The binder covers a patch of helix and loop on a thioredoxin family protein from Bacillus, where nonpolar side chains lie among polar ones. The binder is a nanobody, numbered sequentially along its chain. All structures and binding effects here are predicted by computation, not measured in a laboratory.

Target sequence: MVVEEWQEIRTGDIMKHKELALFLFTPICGTCKLAEKMLTVIQELLPDFPIKKVNLNYTPELASEWEIQSVPCLLLFKHGVLIKKIFAFQSVDYLYKEIKYLCSTEE

Starting nanobody: QVQLQESGGGLVQAGGSLRLSCVASGRTLSNHEMVWFRQAPGKERKFVAAIKDRTTVYAESVKGRFTISRDNAKNTVHLQMNSLKPEDTAVYYCHSFLLGLREHYWGKGTQVTVSS

Predicted starting complex, target first:
């Protein structure tokens, strides 16, 4: 399983998913490679949960829009609304629990 | 007023070499991540190579053929392109990015055409 890359993001792309995780990275970011491997494991555990990655070099204005100051970063959306920003990935178990919690709420 | 200006593009036969330059003006960008992108006719813009400090990274399609380098004293980034192929034909763009200060700049691009 690989995390699908979105080159450019529009609001409509985010809003068509009930729940969505966006992984923000840049190619030069060394720790982003490990973070992506963790998300690949999550994708195998949750094959129907949409996880997309975004290279901020293509869309640098999103850093200002969502107040992102570092990568790697995982953004959790529900019904198009940004619910949580995760900068410290910690472990696969941590990320799995955060995503399961996101999916279990109806807000 | 930061400006990025690419140069060094042109027409070259397959197997040949070109060296692109990107000169920044307005202020020093030595702490920025500097990136080359390319856009072939009718296709999306694609990442080519990046450099920050002493670290470099390359798209798989150009590894071993292209080399990115940086001269901070001249506020310039280079892309040495060897063993060029027709599929390398594109407009090449220089991009600078500093996430911590949310700064980014784009150049206007330089055309590279590789004939078979």
């Amino acid at each position: 399983m690989v995390v699908e890359e979105w080159q450019e993001i529009r609001t409509g792309d985010i809003m068509k998913h009930k729940e969505l995780a966006l992984f923000l990275f840049t190619p030069i970011c060394g720790t982003c490679k490990l973070a992506e491997k963790m998300l690949t494991v999550i994708q195998e555990l949750l094959p129907d949960f949409p996880i997309k990655k975004v290279n901020l070099n293509y869309t640098p204005e999103l850093a200002s829009e969502w107040e992102i100051q570092s990568v790697p970063c995982l953004l959790l959306f529900k019904h198009g609304v940004l619910i949580k920003k995760i900068f410290a990935f910690q472990s696969v178990d941590y990320l799995y629990k955060e995503i399961k919690y996101l999916c279990s709420t109806e807000e | 007023q930061v400006q990025l200006q690419e140069s060094g593009g042109g027409l070259v036969q397959a197997g040949g070499s070109l060296r692109l330059s990107c000169v920044a003006s307005g202020r020093t960008l030595s702490n920025h991540e500097m990136v080359w992108f390319r856009q072939a006719p009718g296709k999306e813009r694609k990442f080519v190579a990046a450099i920050k400090d002493r670290t470099t990274v390359y798209a798989e399609s150009v590894k071993g053929r292209f080399t990115i380098s940086r001269d901070n004293a001249k506020n310039t980034v280079h892309l040495q392109m060897n063993s060029l192929k027709p599929e390398d034909t594109a407009v090449y763009y220089c991009h600078s990015f500093l996430l911590g200060l949310r700064e980014h700049y784009w150049g206007k691009g330089t055309q590279v055409t590789v004939s078979s």

The first design swaps E to F at position 33, in CDR1, where the glutamate rests against target I28. The predicted verdict is strongly detrimental. No reliable binding pose emerges, suggesting that the site does not suit a bulky ring in place of an acid.

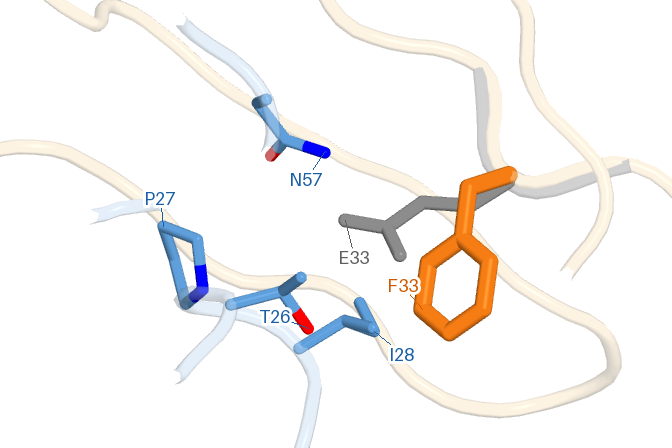
E to F at position 33, overlaid on the earlier pose near target I28 and N57, with the old side chain gray, the new one orange and the target blue. Each close-up shows one of several predicted models, with close polar atoms joined by dashes; the description keeps to bonds found in a majority of the models.

The next design swaps T to S at position 56, a CDR2 residue that grazes target I28. Predicted affinity holds steady. Serine grazes it too, so the lost methyl group probably contributes little.

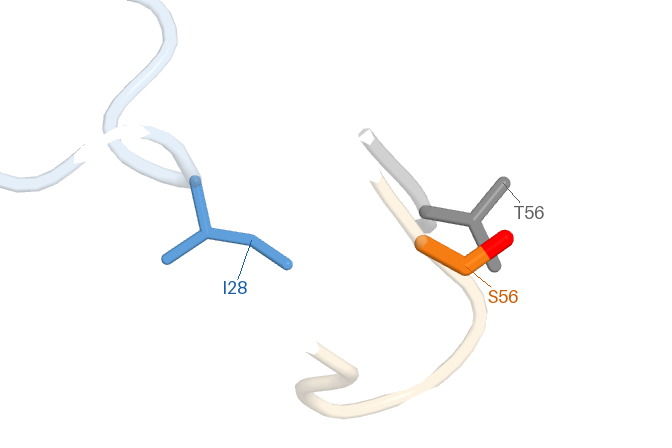
T to S at position 56, beside target I28.

In CDR3, G to A at position 100 changes a residue that only brushes target Q69. Affinity is expected to increase, and this design becomes the running best. Contact stays faint, and binder E44 now lies near the like charge of target E8. Neither explains the gain, though alanine may stiffen the loop.

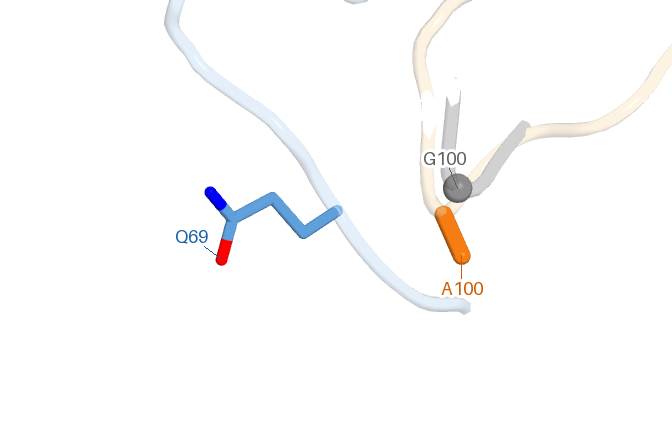
G to A at position 100, beside target Q69.

Two swaps follow together, E to Y at position 33 and T to S at position 55. Both old residues touch target I28, and the glutamate now also hydrogen bonds to target N57. The binder is predicted to bind far less readily and finds no convincing pose. A ring at 33 could again be responsible, but the swaps are not separated.

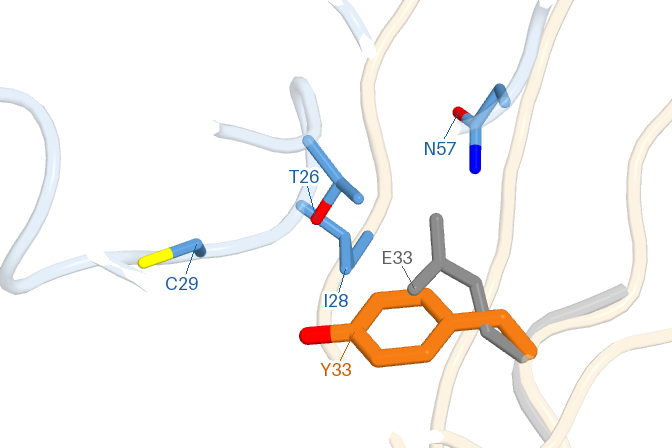
E to Y at position 33, overlaid on the earlier pose near target I28 and N57.

T to S at position 56, at the edge of target I28, returns alongside L to M at position 99. This CDR3 leucine nestles against target L56, I68, Q69, S70 and V71. The modelled grip is much weaker than that of the running best, with no dependable pose. Since the serine was tolerated alone, suspicion falls on the flexible, unbranched methionine.

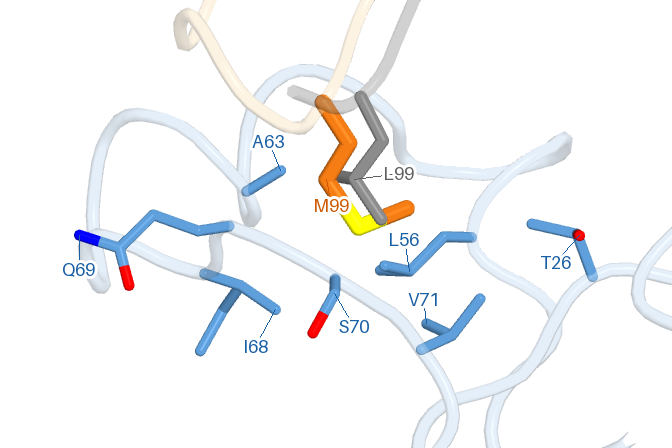
L to M at position 99, among target L56, I68, Q69, S70 and V71.

H to K at position 104 replaces a CDR3 ring lying against target P60. The swap is predicted to be very harmful, and the pose becomes uncertain. A flat ring probably covers proline better than a mobile, charged chain does.

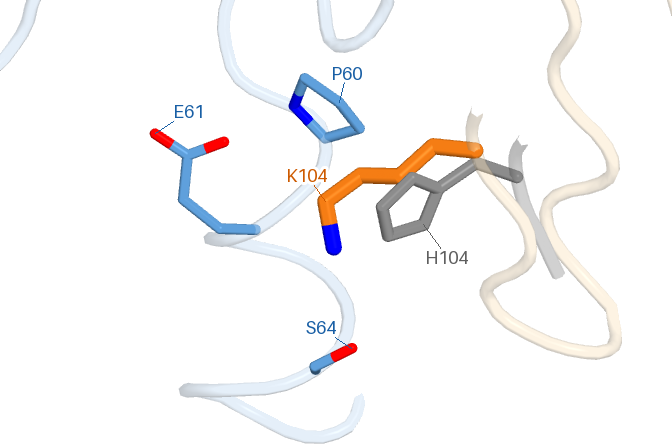
H to K at position 104, near target P60, E61 and S64.

Next comes L to I at position 99, where leucine touches target L56 and the stretch from I68 to V71. Computed affinity goes up, making this the running best. Isoleucine keeps only target I68, Q69 and S70, while binder E44 is no longer close to target E8. Relief of that repulsion may help, as may branching nearer the backbone, which restrains a loop.

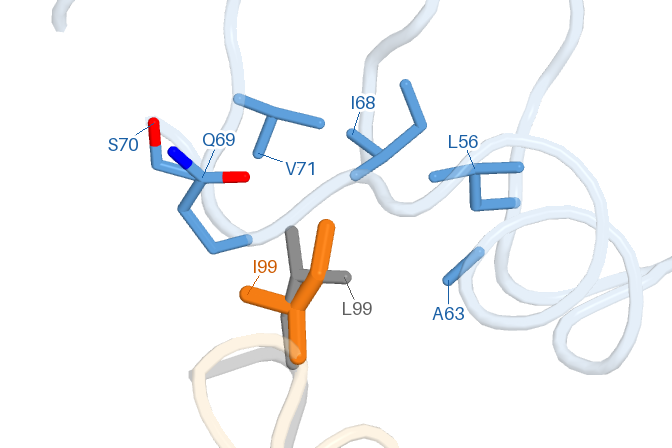
L to I at position 99, among target L56 and I68 to V71.

The following design pairs I to G at position 51 with R to W at position 102. The CDR2 isoleucine skims target I28, and the CDR3 arginine lies along target A63, S64 and E67. Predicted affinity rises, and both swaps enter the running best.

Glycine still skims the target. Tryptophan keeps the arginine's partners, adds target Q69 and hydrogen bonds to the backbone of target I68. Nearby, binder I99 reaches target A63, and the backbone of A100 bonds to target Q69. The broad ring plausibly seats CDR3 more snugly, although neither swap is tested alone.

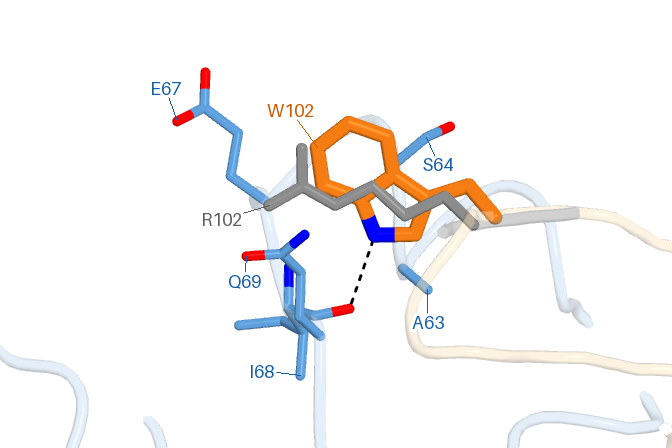
R to W at position 102, beside target A63, S64, E67, I68 and Q69.

E to H at position 33 replaces a glutamate that now hydrogen bonds to target T26 and N57 and leans on T26 and I28. The model has this design binding far less readily, without a trustworthy pose. Histidine is polar, but probably cannot reproduce the carboxylate's arrangement of hydrogen bond acceptors.

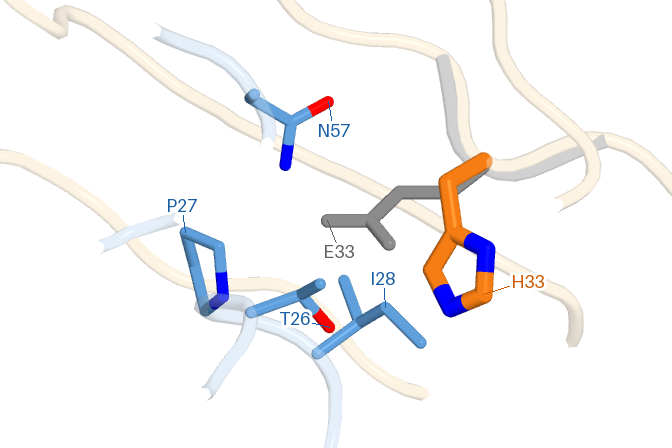
E to H at position 33, overlaid on the earlier pose near target T26, I28 and N57.

V to S at position 35 comes with T to I at position 55. The valine lightly touches target N57, and the threonine sits against target I28. The predicted grip is less firm than the running best's. Both contacts persist, but binder I99 loses target A63. The contacts do not show which swap is responsible.

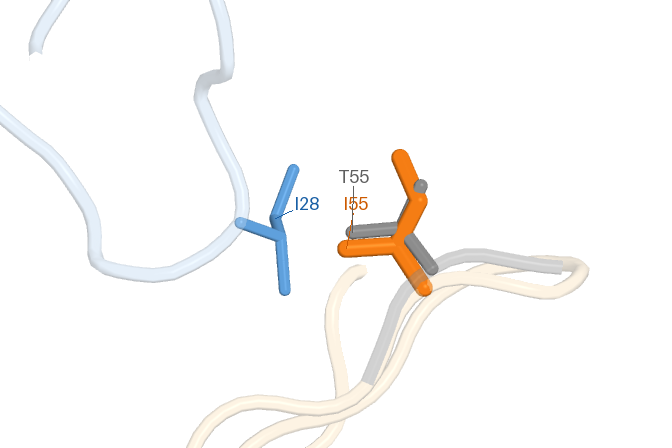
T to I at position 55, beside target I28.

W to F at position 102 alters the ring that spans target A63, S64, E67 and Q69 and bonds to the I68 backbone. The computed effect is inconsequential, so tryptophan stays. Phenylalanine covers the same surface without the hydrogen bond, which suggests that aromatic packing matters more than that bond.

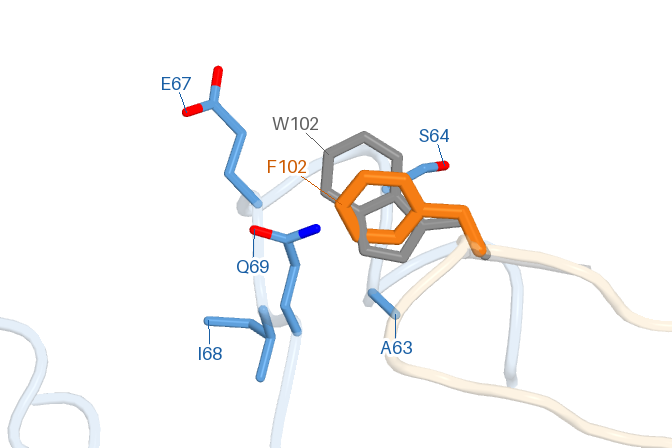
W to F at position 102, beside target A63, S64, E67, I68 and Q69.

Another design combines E to N at position 33 with F to S at position 97. The glutamate bonds to target T26 and N57, and the CDR3 phenylalanine presses on target T26, L56, N57 and P60. Predicted affinity drops sharply, and no pose is credible. Either the shorter, neutral amide or the missing ring could account for this.

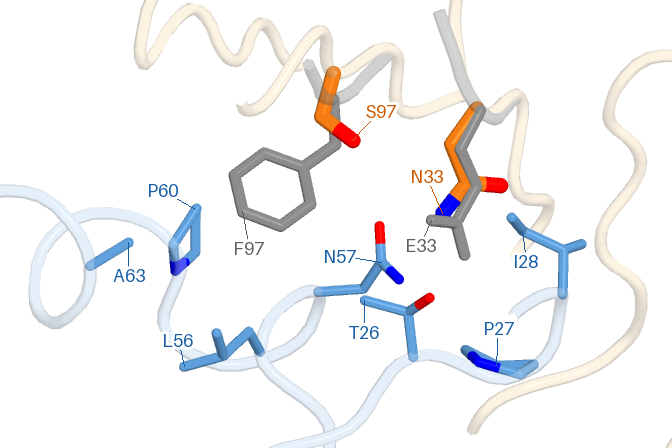
E to N at position 33 and F to S at position 97, overlaid on the earlier pose near target T26, L56, N57 and P60.

I to H at position 99 accompanies A to L at position 100. The isoleucine contacts target A63, I68, Q69 and S70, and the alanine's backbone bonds to target Q69. Affinity is expected to fall steeply, with the pose unresolved. A polar ring may fit poorly at 99, though the leucine could share the blame.

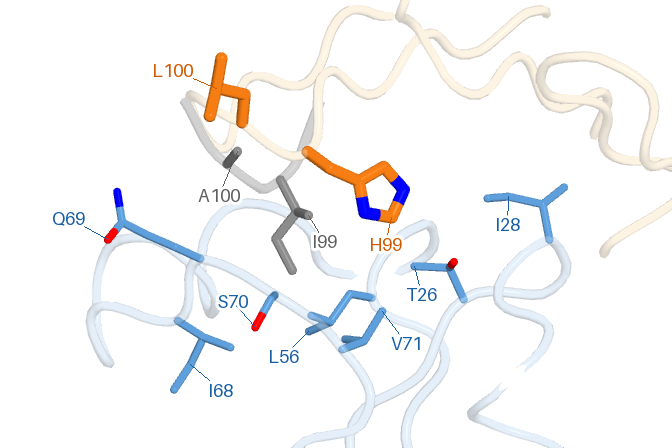
I to H at position 99 and A to L at position 100, overlaid on the earlier pose near target I68 to V71.

A to I at position 100, on its own, changes the residue whose backbone bonds to target Q69. The design is predicted to bind as before, and alanine is retained. The bond survives, although binder I99 slips off target A63. A main-chain contact probably leaves some freedom in the choice of side chain.

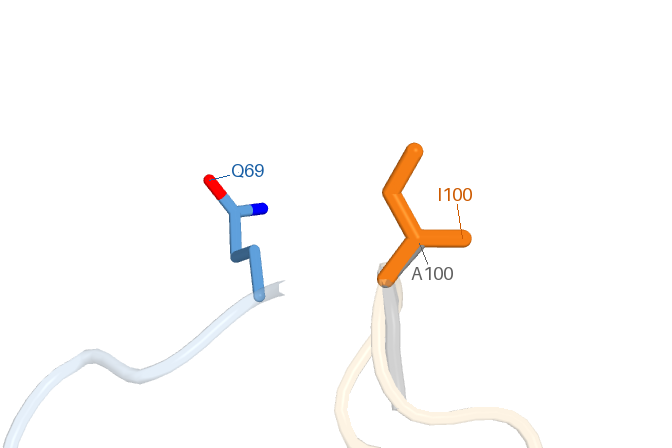
A to I at position 100, beside target Q69.

F to V at position 97 replaces the ring set among target T26, L56, N57 and P60. The modelled grip is far weaker, and no reliable pose remains. Valine is also hydrophobic, so the site seems to need the ring's size and reach.

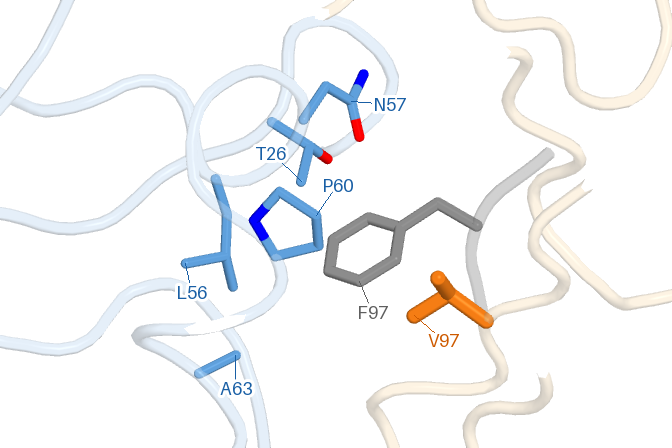
F to V at position 97, among target T26, L56, N57 and P60.

E to R at position 33 is joined by V to R at position 35, replacing the acid bonded to target T26 and N57 and the valine that brushes N57. The prediction is severely unfavorable, with no settled pose. Two long cations may crowd the site, and neither can accept hydrogen bonds as glutamate does.

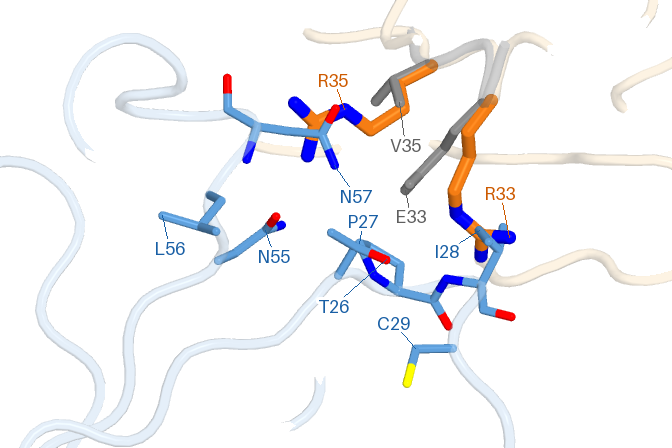
E to R at positions 33 and V to R at position 35, overlaid on the earlier pose near target T26, I28 and N57.

I to S at position 99 changes the side chain lying against target A63, I68, Q69 and S70. Computed affinity goes down markedly, and the binder's placement is doubtful. Small, polar serine probably leaves this surface poorly covered.

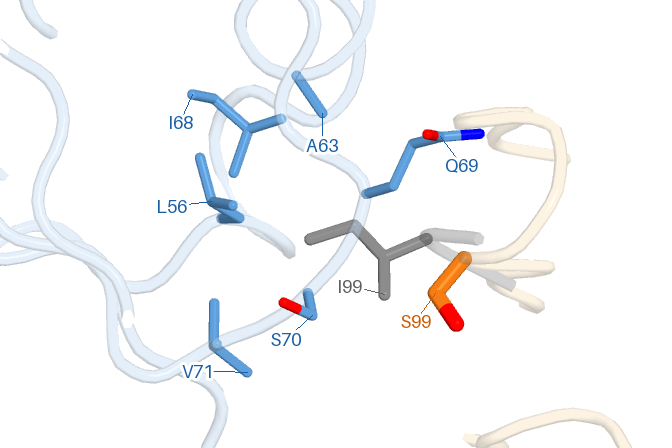
I to S at position 99, overlaid on the earlier pose near target A63 and I68 to V71.

H to G at position 95 removes a CDR3 side chain that hydrogen bonds to target N57 and touches N57 and P60. Affinity is expected to decrease. Glycine makes no lasting contact, binder F97 loses target T26 and L56, and binder K52 loses target I28. New contacts from binder I99 to target V71 and binder H104 to target E61 do not compensate. The histidine appears to help position its neighbors.

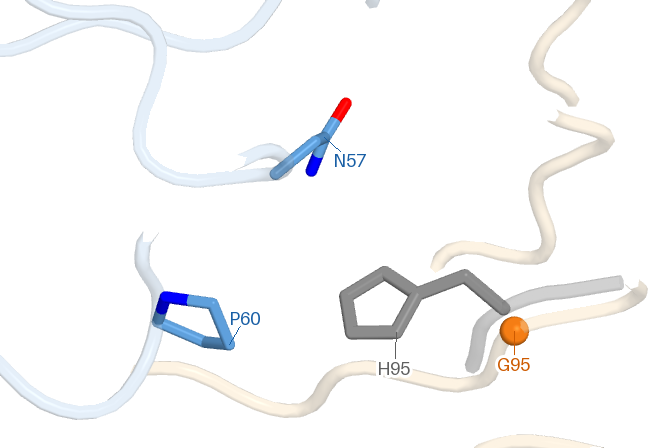
H to G at position 95, near target N57 and P60.

I to W at position 99 again varies the residue facing target A63, I68, Q69 and S70. The design is predicted to bind much less readily. Tryptophan trades target A63 for V71, and binder R45 gains a backbone hydrogen bond with target Q7. However, binder E33 loses its bond and packing with target T26, and binder K52 leaves target I28. The large ring seems to shift the whole binder.

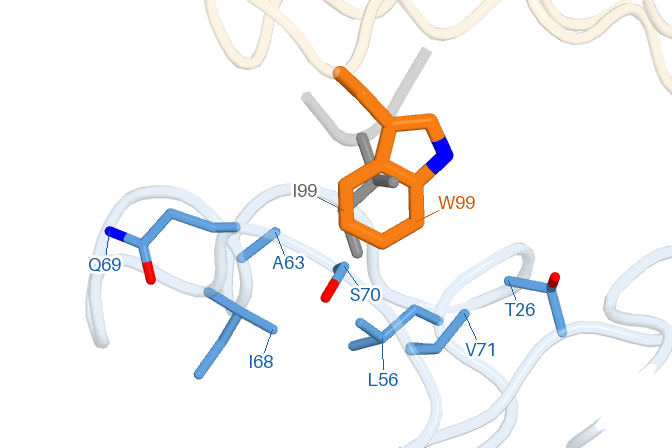
I to W at position 99, among target A63 and I68 to V71.

The best design overall carries I to G at position 51, L to I at position 99, G to A at position 100 and R to W at position 102. It is predicted to bind far better than the starting nanobody, with a confidently modelled interface.

Final nanobody: QVQLQESGGGLVQAGGSLRLSCVASGRTLSNHEMVWFRQAPGKERKFVAAGKDRTTVYAESVKGRFTISRDNAKNTVHLQMNSLKPEDTAVYYCHSFLIALWEHYWGKGTQVTVSS

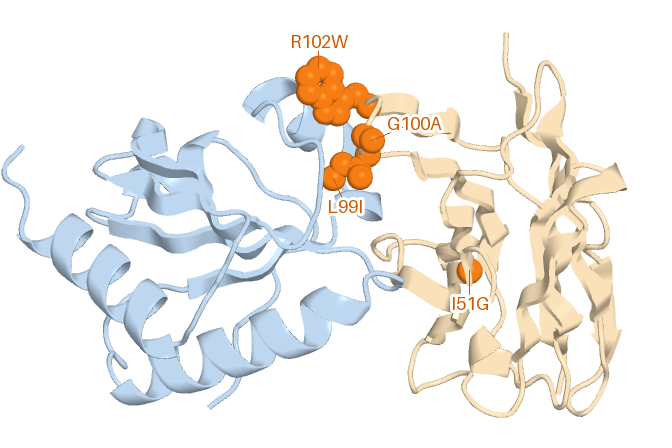
The final complex, with the target pale blue, the binder pale orange and the side chains that differ from the start as orange spheres.

Against this target, the predictions favor a polar anchor flanked by well-fitted packing. Binder E33 bonds to target T26 and N57, and binder H95 also engages N57. Binder F97 supplies a large ring between target L56 and P60, while binder H104 lays another against P60. Framework residues F37, R45 and F47 meet target Y58 in the model, but their importance is untested.

Along target A63 to S70, the predictions favor a branched aliphatic side chain at binder position 99, preferably isoleucine, and do equally well with tryptophan or phenylalanine at 102. Position 100 bonds through its backbone and accepts alanine or isoleucine. The changes to avoid, by these predictions, are replacing the glutamate at 33, shrinking 95 or 97, putting lysine at 104, and making 99 small and polar or very bulky.